Biochemist: The target is a GFA family protein from Gammaproteobacteria, possibly a single domain of it: MITGSCLCGSVKYEIHGEVSDIVHCHCVTCRKAHGAAFSSVAAVKDSDFTLTSNHALGAFESSKGKMRYFCSNCGTQIYAKREGTPHIMEWFNGCEQPS

The starting nanobody, numbered sequentially like the target, is: QVQLQESGGGLVQAGGSLRLSCAVSGSGFRIIVMGWYRQAPGKQREFVASIFSNGGTNYRDSVKGRFTISRDNAKNTVYLQMNSLKPEDTAVYYCNALVIDDSGGYEFENYWGQGTQVTVSS

Structural biologist: All the structures and binding effects we discuss are predicted by computation, not measured.

Biochemist: The first round changes the nanobody's phenylalanine 52 to glutamate and tyrosine 106 to phenylalanine. What happens?

Structural biologist: Phe52, in CDR2, rests against target Glu18, Val19, Ser20, Ala43, Val44 and His87, while Tyr106, in CDR3, only grazes Cys25 and Cys27. The pair ranks far lower than the start, with no reliable binding pose. Putting a charge into a partly hydrophobic patch beside target Glu18 may be costly, though neither mutation is tested alone.

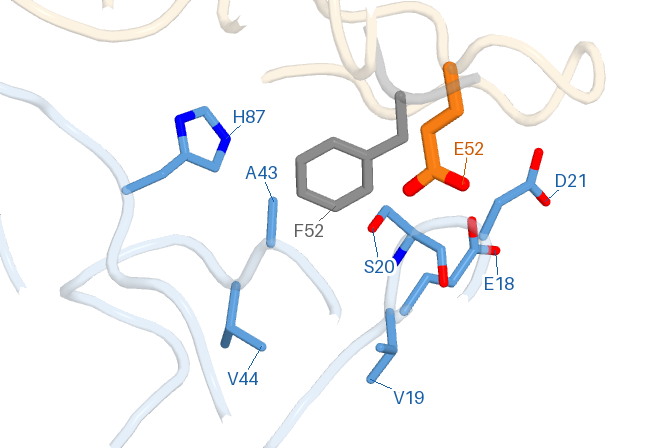
Phenylalanine 52 to glutamate near target Glu18, Ala43 and His87, with the old side chain gray, the new one orange and target residues blue. Each close-up shows one of several predicted models, with close polar atoms joined by dashes; the text follows the consensus of the predictions, so the two can differ.

Biochemist: What about serine 50 to asparagine?

Structural biologist: Ser50, in CDR2, hydrogen-bonds to the target's His87. Asparagine ranks far lower, and the complex becomes uncertain. Perhaps the larger amide cannot fit where the hydroxyl does.

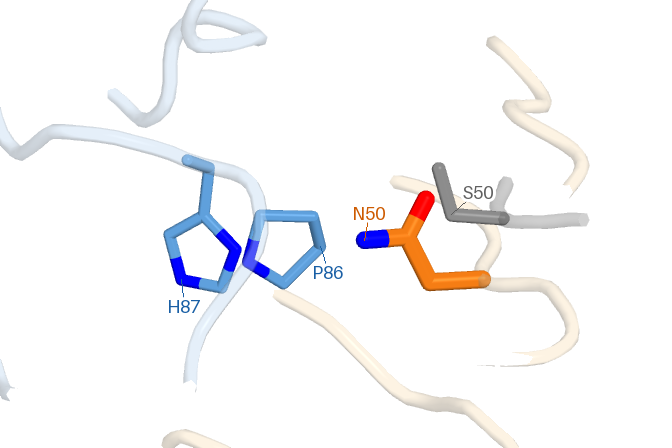
Serine 50 to asparagine beside target Pro86 and His87.

Biochemist: And serine 53 to arginine?

Structural biologist: This CDR2 serine just brushes target Asp21. The ranking hardly moves, so the start remains the current lead. Arg53 forms a salt bridge with Asp21, but the binder's Phe52 loses target Val44, which may offset the gain.

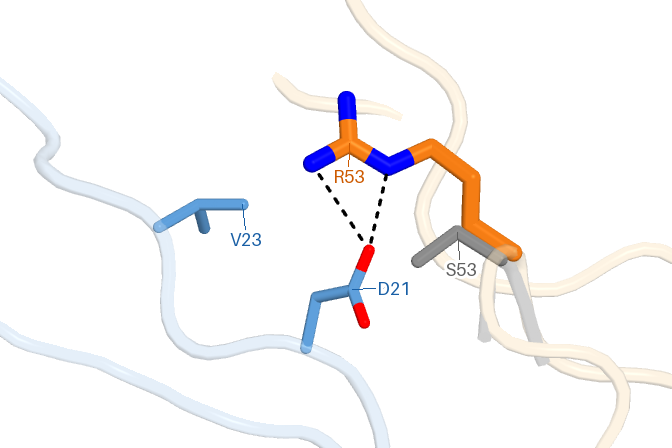
Serine 53 to arginine near target Asp21 and Val23.

Biochemist: Next come valine 33 to alanine and phenylalanine 108 to methionine.

Structural biologist: Val33, in CDR1, leans on target His87, and Phe108, in CDR3, on target Met89. Together they rank lower. Met108 touches target Val41 and Met89, but Ala33 holds no lasting contact, and the binder's Ile32, Ser50 and Phe52 each give up an interaction. Alanine may leave a gap, though the mutations cannot be separated here.

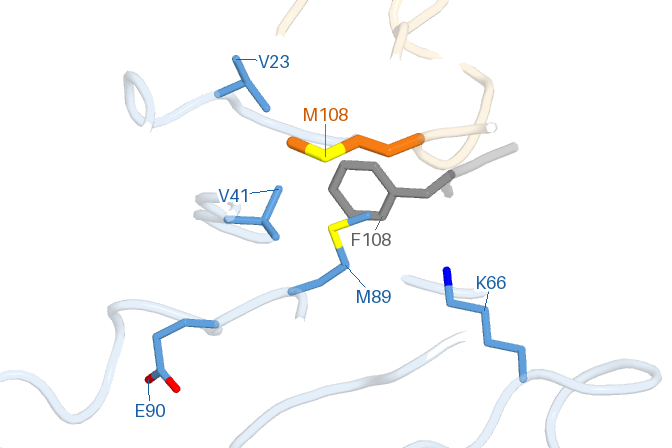
Phenylalanine 108 to methionine near target Val41 and Met89.

Biochemist: How do glycine 56 to aspartate and tyrosine 106 to tryptophan fare?

Structural biologist: Gly56, in CDR2, scarcely meets target Glu18, and Tyr106 has only its faint contact with target Cys25 and Cys27. This design ranks higher and becomes the current lead. Asp56 forms a salt bridge with target Lys45, despite the like charge of Asp48 nearby. Trp106 lies against target Val28, and its backbone hydrogen-bonds with Val28 and Thr29. Neighboring binder residues gain contacts with target Lys45 and Asp21, while Ser50's bond to target His87 is among the losses. Firmer anchoring of both loops is a plausible explanation, but either mutation could be responsible.

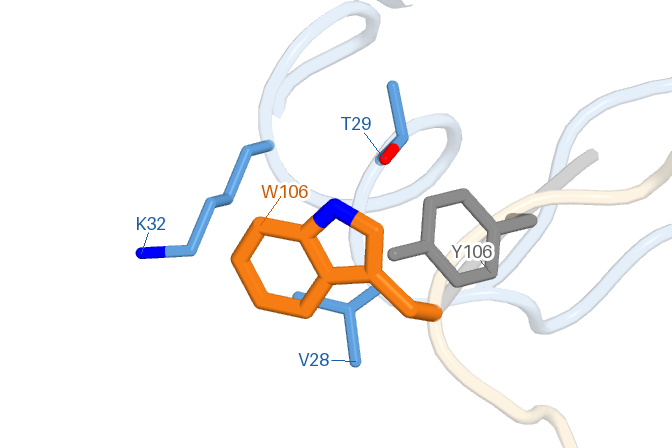
Tyrosine 106 to tryptophan near target Val28, Thr29 and Lys32, with the old binder laid onto the new pose.

Biochemist: On that lead, what does glutamate 107 to tyrosine do?

Structural biologist: Glu107, in CDR3, makes salt bridges with target Lys66 and Arg68, hydrogen-bonds to Ser62 and Ser63, and touches Thr29. The variant ranks far lower and cannot be placed with confidence. A neutral ring presumably cannot replace a carboxylate in that basic, polar site.

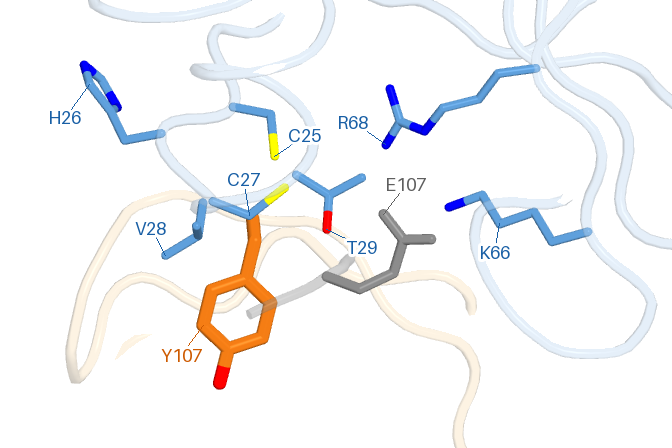
Glutamate 107 to tyrosine near target Thr29, Lys66 and Arg68, with the variant laid onto the earlier design's pose.

Biochemist: And isoleucine 100 to leucine?

Structural biologist: Ile100, in CDR3, nestles against the target's strand residues Val23 and Cys25. Leucine ranks far lower, without a dependable pose. The two are equal in size and similarly hydrophobic, so the position of the branch probably matters.

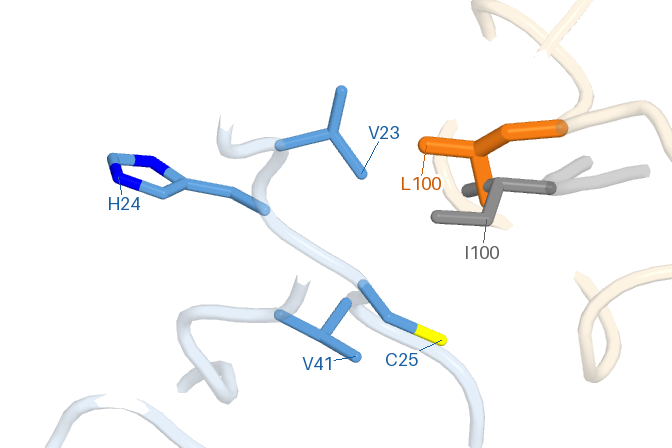
Isoleucine 100 to leucine beside target Val23 and Cys25.

Biochemist: The next round pairs valine 33 to alanine with tryptophan 106 to tyrosine.

Structural biologist: Val33 still touches target His87, while Trp106 has its packing on target Val28 and its backbone bonds to Val28 and Thr29. The combination ranks far lower, and no convincing complex emerges. Both designs with Ala33 have lost ground, which casts suspicion on it, but each carries another mutation.

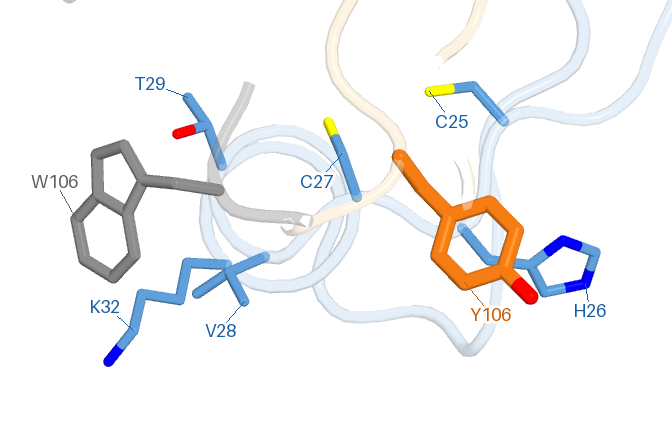
Tryptophan 106 to tyrosine near target Val28, Thr29 and Lys32, with the variant laid onto the earlier design's pose.

Biochemist: What comes of glutamate 109 to tyrosine?

Structural biologist: Glu109, in CDR3, pairs with target Arg82 and hydrogen-bonds to Ser63. With tyrosine the design ranks far lower, its pose unresolved. As at binder position 107, the likely cost is removing a negative charge that faces basic target residues.

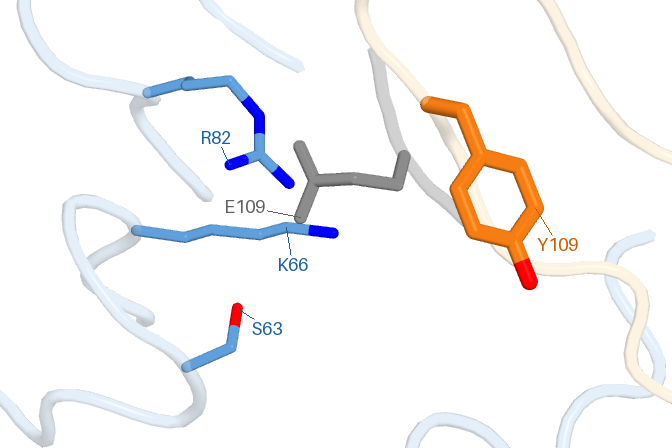
Glutamate 109 to tyrosine near target Ser63, Lys66 and Arg82.

Biochemist: How about isoleucine 32 to phenylalanine?

Structural biologist: Ile32, in CDR1, sits on target Val23. Phenylalanine ranks far lower and yields no trustworthy pose. The rigid ring may be too bulky for this spot.

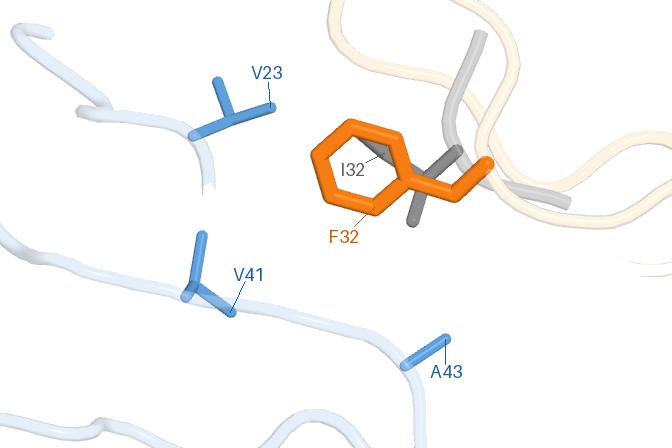
Isoleucine 32 to phenylalanine near target Val23, Val41 and Ala43.

Biochemist: Now serine 53 to glycine, along with aspartate 56 to leucine.

Structural biologist: In the current lead, Ser53 hydrogen-bonds to the backbone of target Asp21, and Asp56 pairs with target Lys45. The result ranks far lower. Gly53 makes no stable contact, Leu56 rests on target Glu18 instead, and the binder's Phe52 slips off target Lys45 and His87. Losing the polar anchors may unsettle CDR2, though I cannot divide the effect between the mutations.

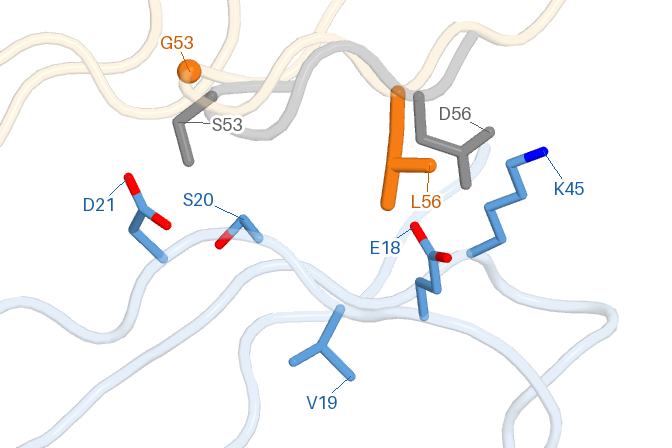
Aspartate 56 to leucine and serine 53 to glycine near target Glu18, Asp21 and Lys45.

Biochemist: And leucine 98 to phenylalanine?

Structural biologist: Leu98, in CDR3, contacts target Met89. This one ranks far lower, and how it would dock is unclear. Crowding by the larger ring is a reasonable guess.

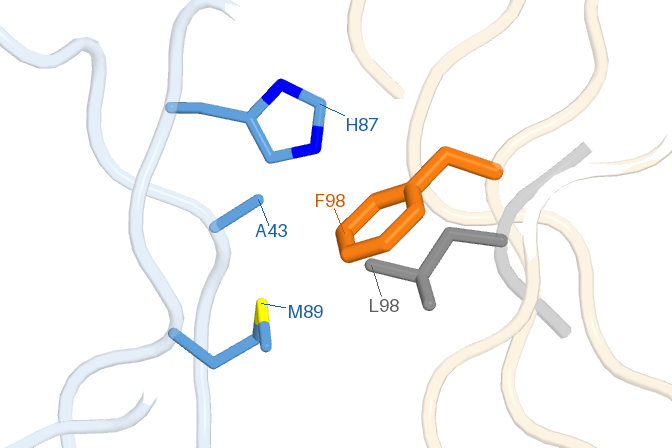
Leucine 98 to phenylalanine near target Ala43, His87 and Met89.

Biochemist: What does isoleucine 32 to leucine give?

Structural biologist: Ile32's partner is still target Val23. Leucine ranks higher and takes over as the current lead. It keeps Val23 and also reaches target Val41, while the binder's Arg30 gains a salt bridge with target Asp21. Branching farther from the backbone seems to cover this hydrophobic patch better, without phenylalanine's bulk. The same swap ranks far lower at binder position 100, so its value depends on local shape.

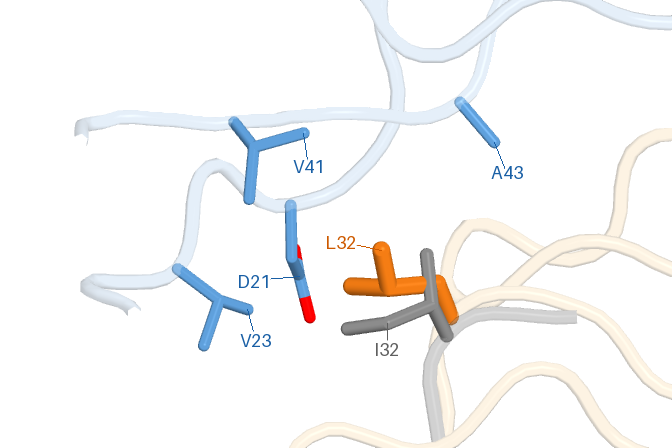
Isoleucine 32 to leucine near target Asp21, Val23 and Val41.

Biochemist: Then we have serine 53 to arginine with phenylalanine 108 to asparagine.

Structural biologist: Ser53 touches target Asp21 and bonds to its backbone. Phe108 lies against target Cys25, Cys30, Met89 and Trp91, with a backbone hydrogen bond to Lys66. The pair ranks higher, making it the current lead. Arg53 takes over from the binder's Arg30 as the salt-bridge partner of target Asp21, and also touches Val23. The binder's Asn54 gains hydrogen bonds to target Ser20, while Trp106 loses backbone bonds and Asn108 has no persistent contact.

A better-seated CDR2 may help, but Arg53 alone leaves the starting design's rank about level, so it cannot simply take the credit. The contacts do not explain why losing Phe108's packing is tolerated.

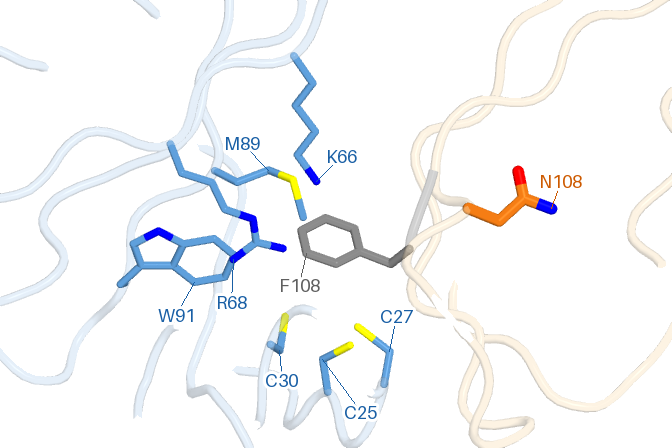
Phenylalanine 108 to asparagine near target Cys25, Cys30, Met89 and Trp91.

Biochemist: What about valine 33 to isoleucine?

Structural biologist: Val33 continues to lean on target His87. Isoleucine ranks far lower. It keeps His87 and adds target Ala43, but the binder's Phe52 loses His87, Leu32 trades target Val41 for Met89, and Asn54 drops a bond to target Ser20. The extra carbon may push its neighbors out of place. Taken with the alanine designs, this suggests valine's size suits the space.

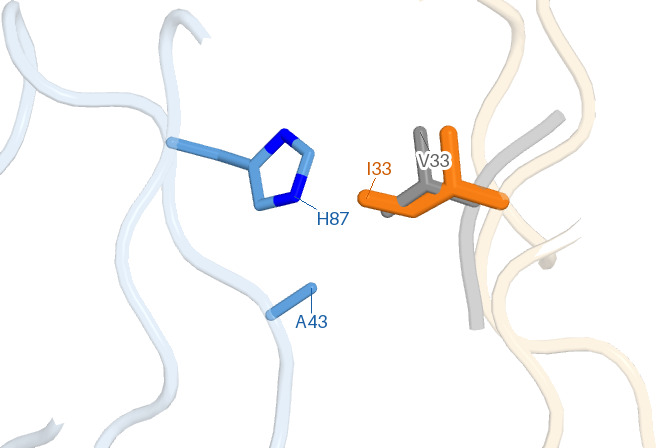
Valine 33 to isoleucine beside target Ala43 and His87.

Biochemist: How do asparagine 54 to tyrosine and glycine 105 to serine compare with the lead?

Structural biologist: Asn54, in CDR2, hydrogen-bonds to target Ser20 through both side chain and backbone. Gly105, in CDR3, makes a backbone bond with target Val28. The double mutant ranks far lower. Ser105 keeps that bond, whereas Tyr54 merely rests on target Ser20 and Asp21. The binder's Leu32 and Phe52 also lose target Val41 and His87, respectively. The missing Ser20 bonds are a plausible cause, but serine's part is not isolated.

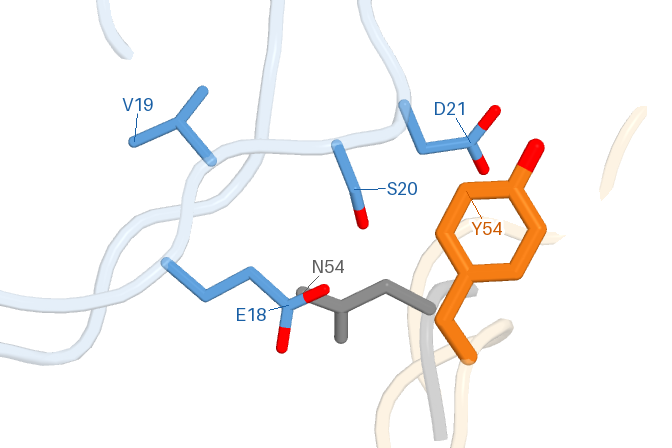
Asparagine 54 to tyrosine near target Ser20 and Asp21.

Biochemist: And tryptophan 106 to tyrosine by itself?

Structural biologist: Trp106 now covers the target's helix residues Val28, Thr29 and Lys32. Tyrosine ranks about the same, so the lead keeps tryptophan. Tyr106 retains Val28 and hydrogen-bonds to Lys32, which may make up for its smaller ring. That points further toward Ala33 in the earlier pairing, although the surrounding sequence has changed.

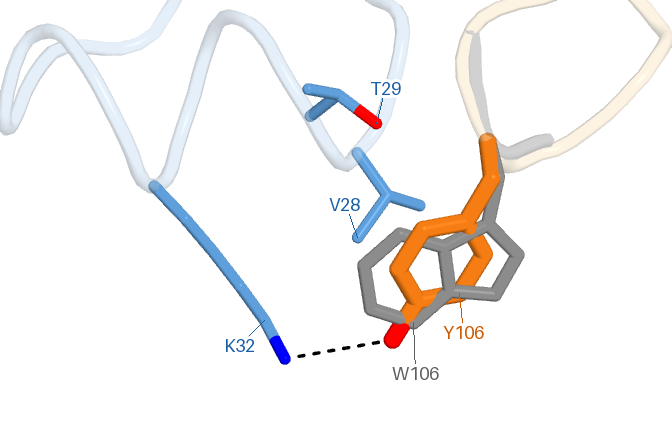
Tryptophan 106 to tyrosine beside target Val28, Thr29 and Lys32.

Biochemist: What happens with aspartate 56 to histidine and aspartate 102 to tyrosine?

Structural biologist: Asp56 has its salt bridge to target Lys45, and Asp102, in CDR3, hydrogen-bonds to the side chain and backbone of target His26. This variant ranks far lower. His56 touches target Glu18 instead, Tyr102 finds no steady partner, and the binder's Leu32 shifts from target Val23 and Val41 to Ala42 and Ala43. Losing either aspartate's polar contacts could account for it.

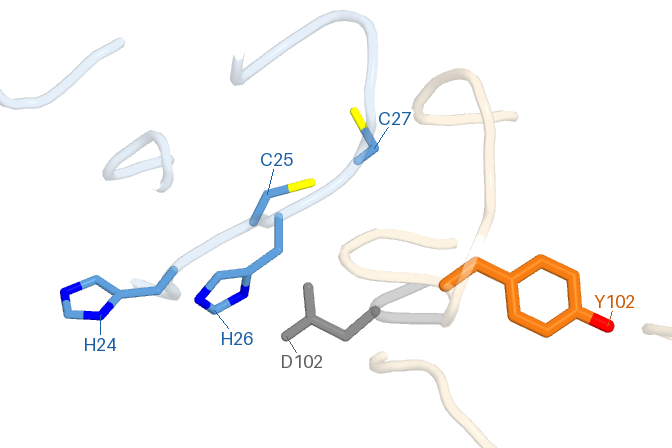
Aspartate 102 to tyrosine near target Cys25, His26 and Cys27.

Biochemist: Which design is best overall?

Structural biologist: The one carrying isoleucine 32 to leucine, serine 53 to arginine, glycine 56 to aspartate, tyrosine 106 to tryptophan and phenylalanine 108 to asparagine. It ranks far higher than the start, and its interface is predicted with confidence.

Its sequence is: QVQLQESGGGLVQAGGSLRLSCAVSGSGFRILVMGWYRQAPGKQREFVASIFRNGDTNYRDSVKGRFTISRDNAKNTVYLQMNSLKPEDTAVYYCNALVIDDSGGWENENYWGQGTQVTVSS

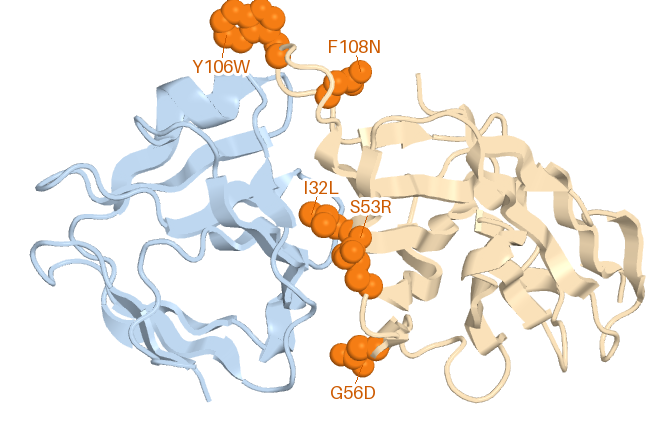
The whole final complex, with the target pale blue, the binder pale orange and side chains that differ from the start as orange spheres.

Biochemist: So what does this target want from a binder?

Structural biologist: The predictions favor closely fitted hydrophobic side chains against its strands: binder Leu32 and Ile100 on target Val23 and Val41, Val33 on His87, Leu98 on Met89, and the Phe52 ring across Ala43, Val44, Lys45 and His87.

Around these, they favor complementary charges, most clearly binder Glu107 and Glu109 facing target Lys66, Arg68 and Arg82. Support for binder Asp56 at target Lys45, Arg53 at Asp21, Asn54 at Ser20 and Asp102 at His26 comes from paired mutations and is less certain. Binder position 106 accepts tryptophan or tyrosine against the target's helix, and 108 need not be aromatic.

They disfavor rings at binder positions 32 and 98, larger residues at 33 and 50, leucine at 100, and trading charged or hydrogen-bonding anchors for bulk. Alanine at 33 and a negative charge at 52 also look risky, though neither is tested alone.